The starting design was an antibody Fv, made of heavy (HC) and light (LC) variable domains, modelled against the copper resistance protein CopZ from Pseudomonadota. All structures and binding effects described here were computed, and would need to be confirmed by experiment.

Target sequence: MPTFDVRGMTCGHCVKAVTASIHELDPAARVDVDLAGGVVKVESDRPAEAIANAIVEAGYEARPVS

Starting design: VH: EVQLVESGGGLVQPGGSLRLSCAASGFTLNNVKMNWVRQAPGKGLEWVSYINTSIGITYYADSVKGRFTISRDNAKNSLYLQMNSLRAEDTAVYYCARSAPPGADSRLFGHWGQGTLVTVSS VL: DIQLTQSPSSLSASVGDRVTITCQASQDDDFILNWYQQKPGKAPKLLIYDDSTLKTGVPSRFSGSGSGTDFTFTISSLQPEDIATYYCQQDNFTPPLTFGGGTKVEIK

Co-folded model of the target and the binder:
């Protein structure tokens, strides 16, 4: 399951913002956000770079971990 | 130093066309979510169109769907609104805007241009 | 679509007064609520985003509060430069974005 380190997720609405942006790219993606840990896990057949870009478009910084 | 500058407004007859431009500086348009918002004289704010510049997905208000097209040019760092089949009710100041996401650094987000006036009149 | 009802549509107050503007959403869909200031002849300026977060550089006399469907914007001590129309705006992370009808604030 591709994992991303995500900076800037400091609020309750951040989970919905990130999830919605990823679903714009891939509506079937499964998204698990660990707000306290700053980690997003995404089950999708899209490239990791595209998923990272979706998180950046939501307003945060992202880099792949695995 | 984030700036958005709209241009291309003017006087046009009903049924005519205009192309609005929004030049961005202080950030790149390649991975952002951008909007056009308009304001008729003496009226409130009305959302017009949206683009996700990374994947090219666009949305339009029902009042402009089929007549307006949002696009961008990454090389010029610019956003566009092509407006066809213009009507009197399209008369407004048009703004391009970048929303502020929750928890984001507000210095980079929440900016609007100064607007460009479109007048549709016989 | 989420509709926003903003109240009042206009108000007059004296310098130093506390001003309160409300924004009520047609449904609770865990959206964020932003507040904009628009001075005559100028573009809207973001003051508050994510319900209650002040944008950098915005004076502390401005505040936002609320959640769900009921949101409040407050100017704790009205200043002459605060003459403007104020708009609430929802962002549910998908279009359309929607705006309240605006509240025109004037000095008595």

Numbering is sequential along each chain, and residues without an HC or LC label belong to CopZ.

The heavy chain faced the acidic Glu24 and Glu57, which lie on separate target helices. HC Lys33 formed a salt bridge with Glu24, HC Tyr50 hydrogen-bonded to it, and HC Asn52 bonded to both glutamates. HC Pro101 and Pro102 lay against a patch including Ala17, Ala58 and Gly59, while the light chain gathered around His13 and Lys16.

## Mutant 1: LC D51H

LC D51H, in CDR-L2, left predicted binding about the same. The aspartate had only grazed His13, and the histidine found no lasting partner. Small gains and losses elsewhere may have cancelled out, and the mutation was not kept.

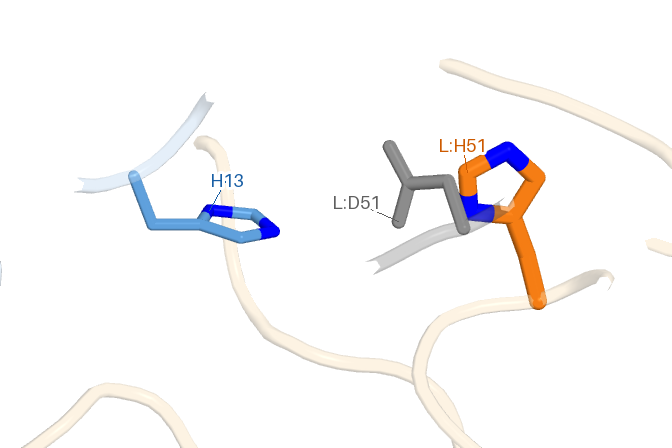
LC D51H is shown near target His13, with the old side chain gray, the new one orange and the target residue blue. These views use one predicted model apiece and draw its polar contacts as dashes; only those that persist from model to model count as bonds in the text.

## Mutant 2: HC G103Y and LC F93Y

Combining HC G103Y in CDR-H3 with LC F93Y in CDR-L3 weakened predicted binding. LC Tyr93 still lay against Lys16 and Ala17 but exchanged His13 for Ala20. HC Tyr103 merely brushed Gly59 and Tyr60, while the neighbouring prolines lost packing. Either mutation could have been responsible, and both were dropped.

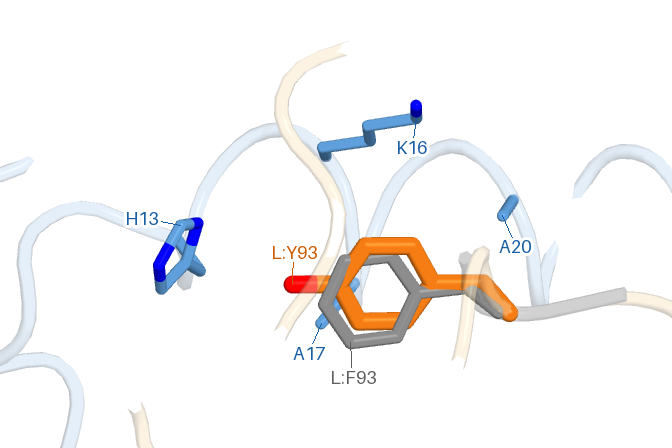
LC F93Y is shown with target His13, Lys16, Ala17 and Ala20.

## Mutant 3: HC G103W

HC G103W scored level with the starting design and was not kept. Where glycine had hardly met the target, tryptophan packed against Cys11, His13, Ala17, Gly59 and Tyr60, and hydrogen-bonded to Tyr60 and the Ala58 backbone. However, HC Pro102 lost Cys11 and Ala17, so the large ring may partly have taken over contacts the design already had.

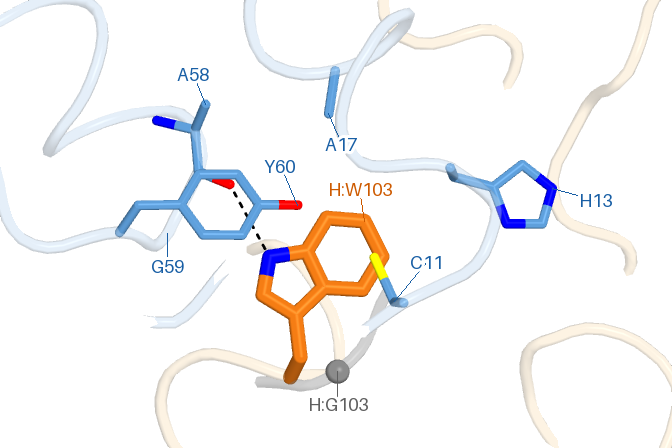
HC G103W is shown among target Cys11, His13, Ala17, Ala58, Gly59 and Tyr60, with the old binder overlaid on the new pose.

## Mutant 4: LC D30Q

With LC D30Q, in CDR-L1, predicted binding was essentially unchanged. Aspartate and glutamine both skimmed His13 and Lys16, suggesting that the negative charge contributed little despite the nearby lysine. The aspartate stayed.

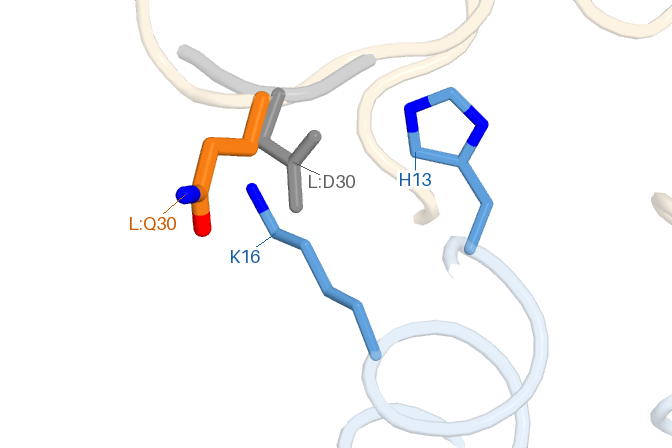
LC D30Q is shown beside target His13 and Lys16.

## Mutant 5: LC N92Y

LC N92Y, in CDR-L3, was far inferior by the score and was discarded. Asparagine had hydrogen-bonded to Lys16, whereas tyrosine held no stable contact with the target. The lost bond probably mattered, and the bulky ring may also have fitted the loop poorly.

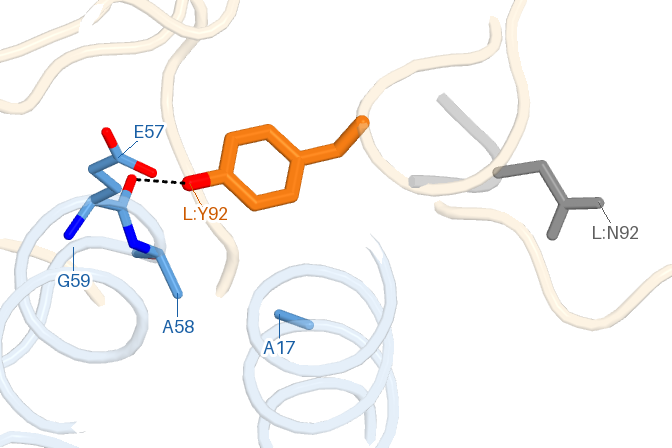
LC N92Y is shown with target Ala17, Glu57, Ala58 and Gly59, with the old binder overlaid on the new pose.

## Mutant 6: HC N52H

Predicted binding was weaker with HC N52H, in CDR-H2. Like asparagine, histidine hydrogen-bonded to Glu24 and Glu57 and rested against Glu24, so the contacts did not explain the decline. The starting design remained the running best.

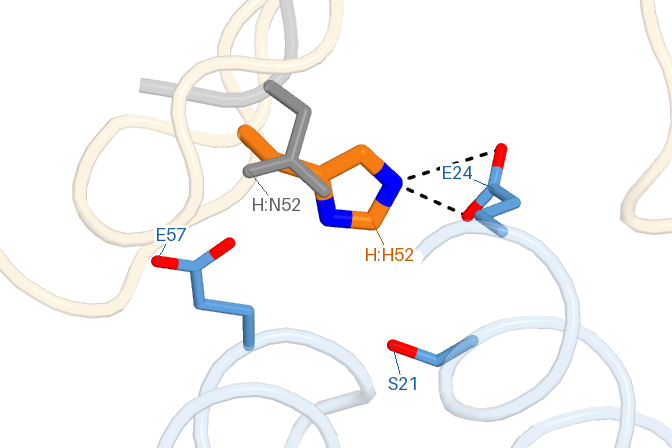
HC N52H is shown with target Ser21, Glu24 and Glu57.

## Mutant 7: HC N31P

HC N31P, in CDR-H1, was superior by the score and became the running best. Asparagine had engaged only Asn53. Proline gave up the hydrogen bond there but packed along the helix against Asn53, Val56 and Glu57. Its compact ring may suit that surface while also stiffening the loop. Elsewhere, backbone hydrogen bonds formed from HC Gly103 to Thr10 and from LC Asp30 to Lys16, and that from LC Phe31 to His13 disappeared.

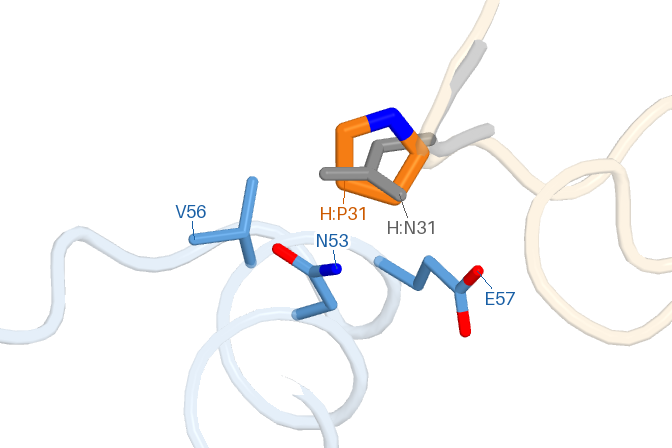
HC N31P is shown against target Asn53, Val56 and Glu57.

## Mutant 8: HC N52H on the HC Pro31 design

Repeated on the new running best, HC N52H again weakened predicted binding and was set aside. Histidine kept the bonds to both glutamates, and its loop neighbours gained contacts. However, HC Tyr50 and Ile55 no longer packed against Glu24, and HC Lys33 lost its bond to Ser21. The ring may have unsettled the arrangement around Glu24.

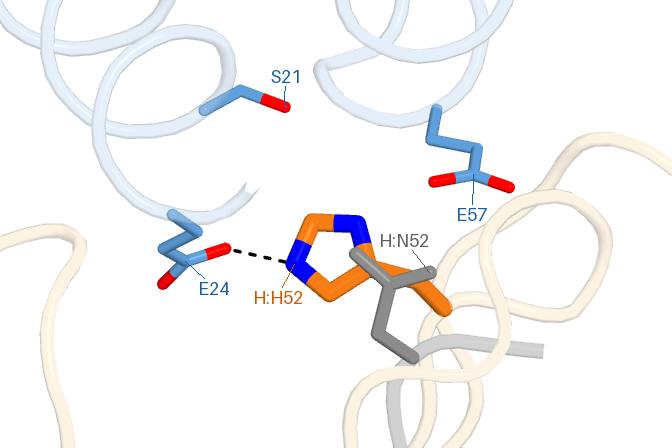
HC N52H is shown near target Ser21, Glu24 and Glu57.

## Mutant 9: HC K33R

HC K33R, in CDR-H1, was inferior to the running best by the score. Arginine preserved lysine's contacts with Ser21, Glu24 and Glu57 and added a bond to the Glu57 backbone. Yet HC Pro31 lost its packing against Asn53 and Val56, suggesting that the larger charged group was accommodated at a neighbour's expense.

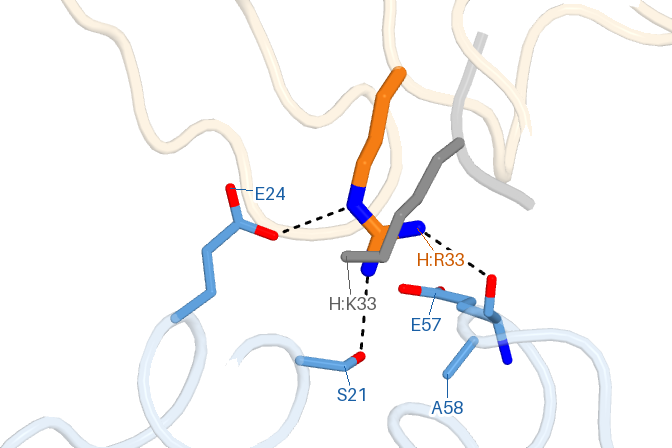
HC K33R is shown with target Ser21, Glu24, Glu57 and Ala58.

## Mutant 10: HC Y50F

HC Y50F, in CDR-H2, gave weaker predicted binding, so the tyrosine stayed. Phenylalanine still lay against Glu24 but lacked the hydroxyl that had hydrogen-bonded to it. A carboxylate benefits from nearby donors, which makes that lost bond the likeliest cause.

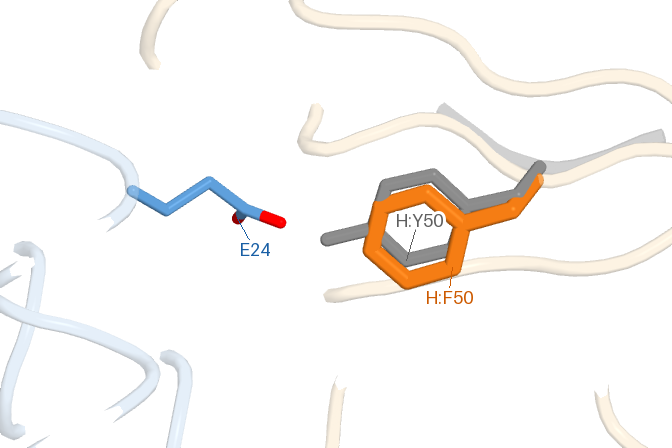
HC Y50F is shown beside target Glu24.

## Mutant 11: HC N52K

Predicted binding was stronger with HC N52K, which joined HC N31P in the running best. Where asparagine had offered neutral hydrogen bonds, lysine formed salt bridges with Glu24 and Glu57 and reached both the side chain and backbone of Ser21. HC Thr53 and Ser54 gained bonds to Glu57 and Asn53, respectively. HC Lys33 lost its contacts with Ser21 and the glutamates, so the benefit may have come from a better-placed positive charge taking over that site.

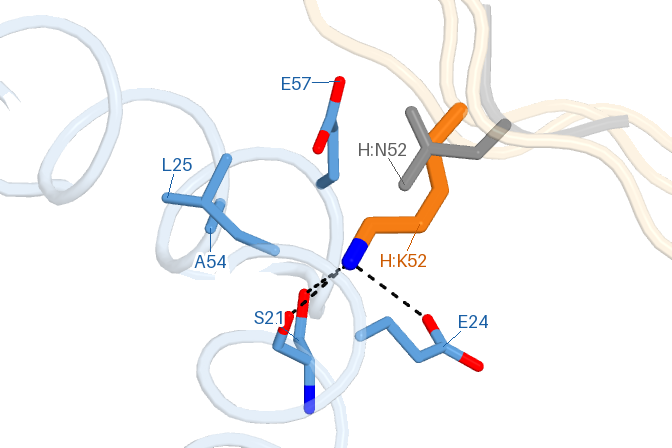
HC N52K is shown among target Ser21, Glu24, Leu25, Ala54 and Glu57.

## Mutant 12: HC S106N and LC D50T

The pairing of HC S106N in CDR-H3 with LC D50T in CDR-L2 proved superior by the score, and both were carried forward. Neither serine nor asparagine at HC 106 had a persistent target contact. LC Asp50 had hydrogen-bonded to His13, while threonine only brushed Cys11 and His13. HC Lys52 and Pro102 also lost some packing. The contacts did not account for the gain, and neither mutation was tested alone.

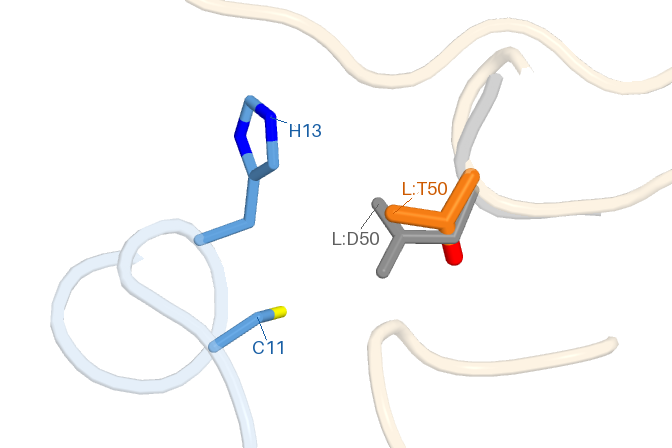
LC D50T is shown near target Cys11 and His13.

## Mutant 13: HC P31F and HC S54P

Together, HC P31F and HC S54P made predicted binding much weaker, and neither was kept. HC Phe31 packed against Asn53 and Val56 but not Glu57. In CDR-H2, HC Pro54 stayed against Asn53 but lost serine's backbone bond to Glu57, as expected for a residue with no amide hydrogen. A looser hold on Glu57 is a plausible cause, though each mutation's share is unknown.

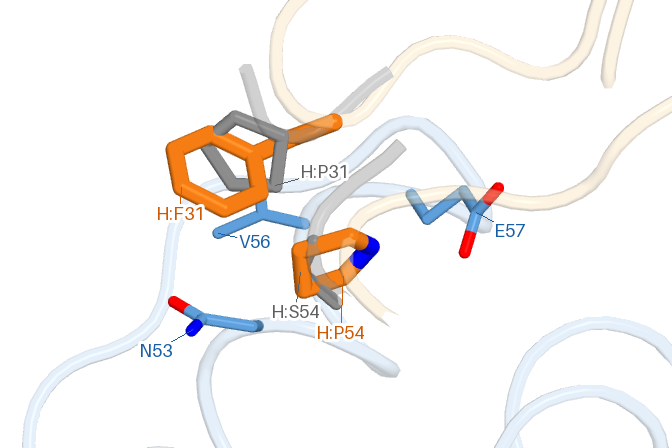
HC P31F and HC S54P are shown with target Asn53, Val56 and Glu57.

## Mutant 14: LC D30E

LC D30E made no appreciable difference to the score and was not adopted. In the running best, the aspartate packed against Lys16 and bonded to it through the backbone, whereas glutamate touched His13 and Lys16 only lightly. As with glutamine earlier, the position seemed tolerant of a longer polar side chain.

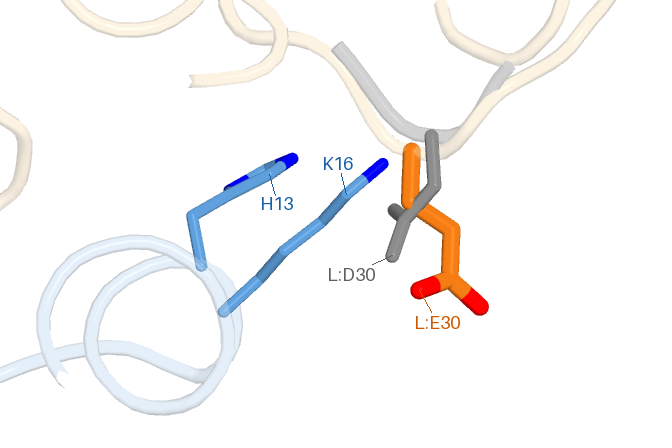
LC D30E is shown beside target His13 and Lys16.

## Mutant 15: HC P31S and HC K52H

The mutant carrying HC P31S and HC K52H was far inferior to the running best by the score. Serine replaced proline's packing along the helix with a hydrogen bond to Glu57. Histidine still met both glutamates but lost the Glu24 salt bridge and the Ser21 bonds, and the backbones of HC Thr53 and Ser54 released Glu57. Both mutations removed plausibly useful contacts, but their effects could not be separated.

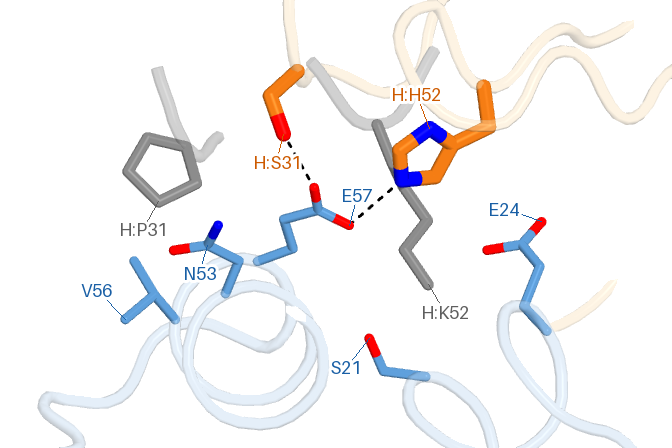
HC K52H and HC P31S are shown with target Ser21, Glu24, Asn53, Val56 and Glu57.

## Mutant 16: HC K52T

HC K52T left predicted binding far weaker and was rejected. The short, neutral threonine scarcely reached the glutamates and made none of lysine's bonds to Ser21. HC Lys33 resumed its salt bridge with Glu24, but a charge supplied from that position apparently could not compensate.

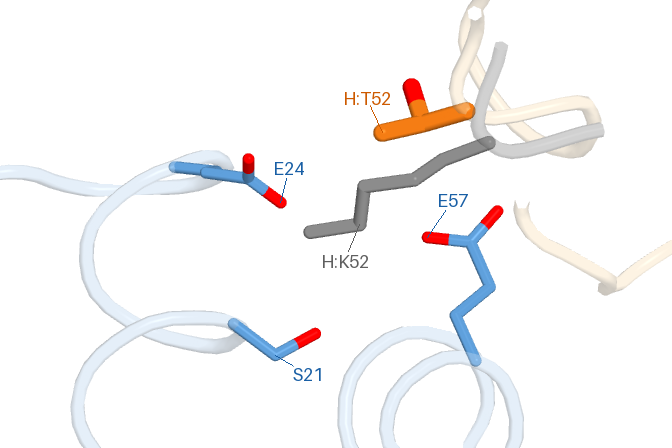
HC K52T is shown with target Ser21, Glu24 and Glu57.

## Mutant 17: HC K52R

By the score, HC K52R was inferior, and the lysine stayed. Arginine kept the Ser21 bonds and formed salt bridges with both glutamates, so no missing contact explained the result. The penalty was smaller than with threonine, which suggests that the charge helped but the broad guanidinium group fitted less well than lysine's amine.

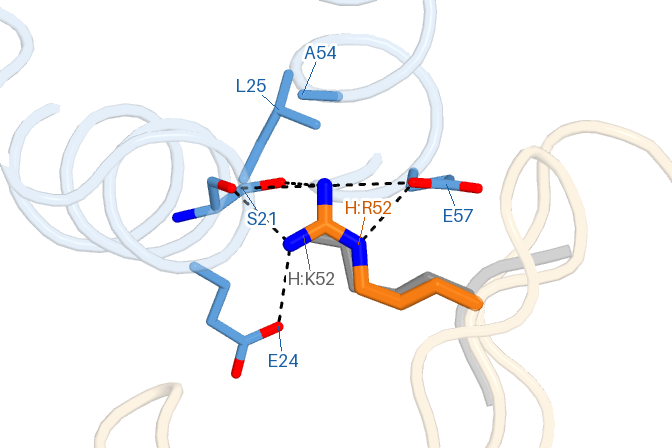
HC K52R is shown among target Ser21, Glu24, Leu25, Ala54 and Glu57.

## Mutant 18: HC I55G

Predicted binding was much weaker after HC I55G, in CDR-H2, and the mutation was dropped. Isoleucine had made only glancing contact with Leu25 and Glu57, and glycine still grazed Leu25, so direct contacts explained little. Glycine may have loosened the loop that presents HC Lys52, Thr53 and Ser54.

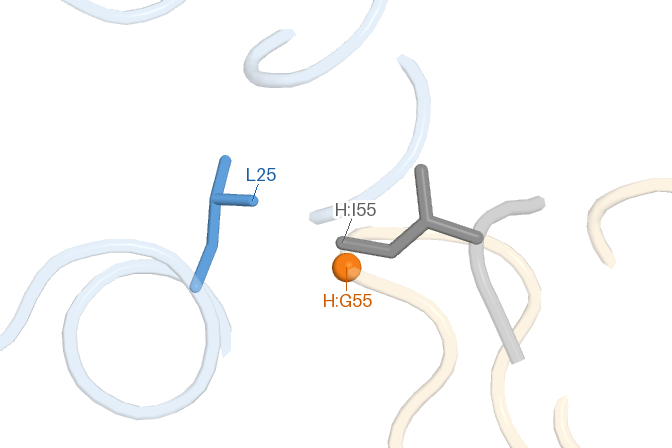
HC I55G is shown near target Leu25, with the old binder overlaid on the new pose.

## The best design and what CopZ favors

Mutant 12 was the best design overall, carrying HC N31P, HC N52K, HC S106N and LC D50T. Its predicted binding was far stronger than that of the starting design, and its interface was modelled with confidence.

Final design: VH: EVQLVESGGGLVQPGGSLRLSCAASGFTLNPVKMNWVRQAPGKGLEWVSYIKTSIGITYYADSVKGRFTISRDNAKNSLYLQMNSLRAEDTAVYYCARSAPPGADNRLFGHWGQGTLVTVSS VL: DIQLTQSPSSLSASVGDRVTITCQASQDDDFILNWYQQKPGKAPKLLIYTDSTLKTGVPSRFSGSGSGTDFTFTISSLQPEDIATYYCQQDNFTPPLTFGGGTKVEIK

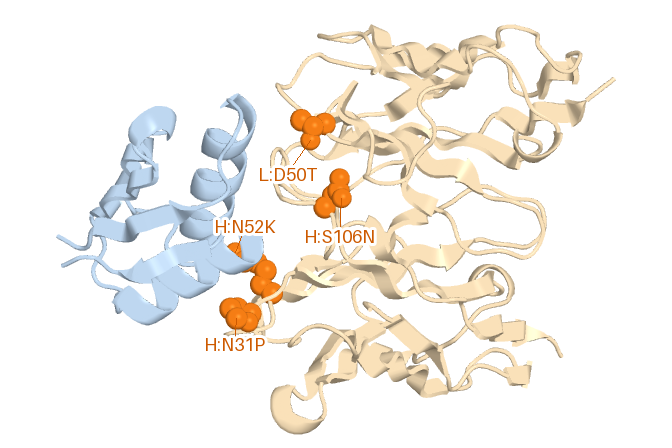
The whole final complex is shown with CopZ pale blue, the binder pale orange and the side chains that differ from the start as orange spheres.

The predictions favor a well-placed positive charge facing Ser21, Glu24 and Glu57. Lysine at HC 52 served better than asparagine, arginine or threonine, and every mutant with histidine there fell behind. Around it, they favor the tyrosine hydroxyl at HC 50 and isoleucine over glycine at HC 55, and the backbone bonds from HC Thr53 and Ser54 to Glu57 look worth preserving. Proline at HC 31 suited the helical surface of Asn53, Val56 and Glu57, while lysine was preferred to arginine at HC 33.

Around His13, Lys16 and Ala17, the modelled interface rested on nonpolar packing from HC Pro102, LC Ile32 and LC Phe93, with backbone bonds from CDR-L1. The predictions argue against tyrosine at LC 92 and against paired tyrosines at HC 103 and LC 93. They show no benefit from tryptophan at HC 103 or from the mutations tried at LC 30 and LC 51. HC Asn106 and LC Thr50 are favored as a pair, and are best kept together until each is tested alone.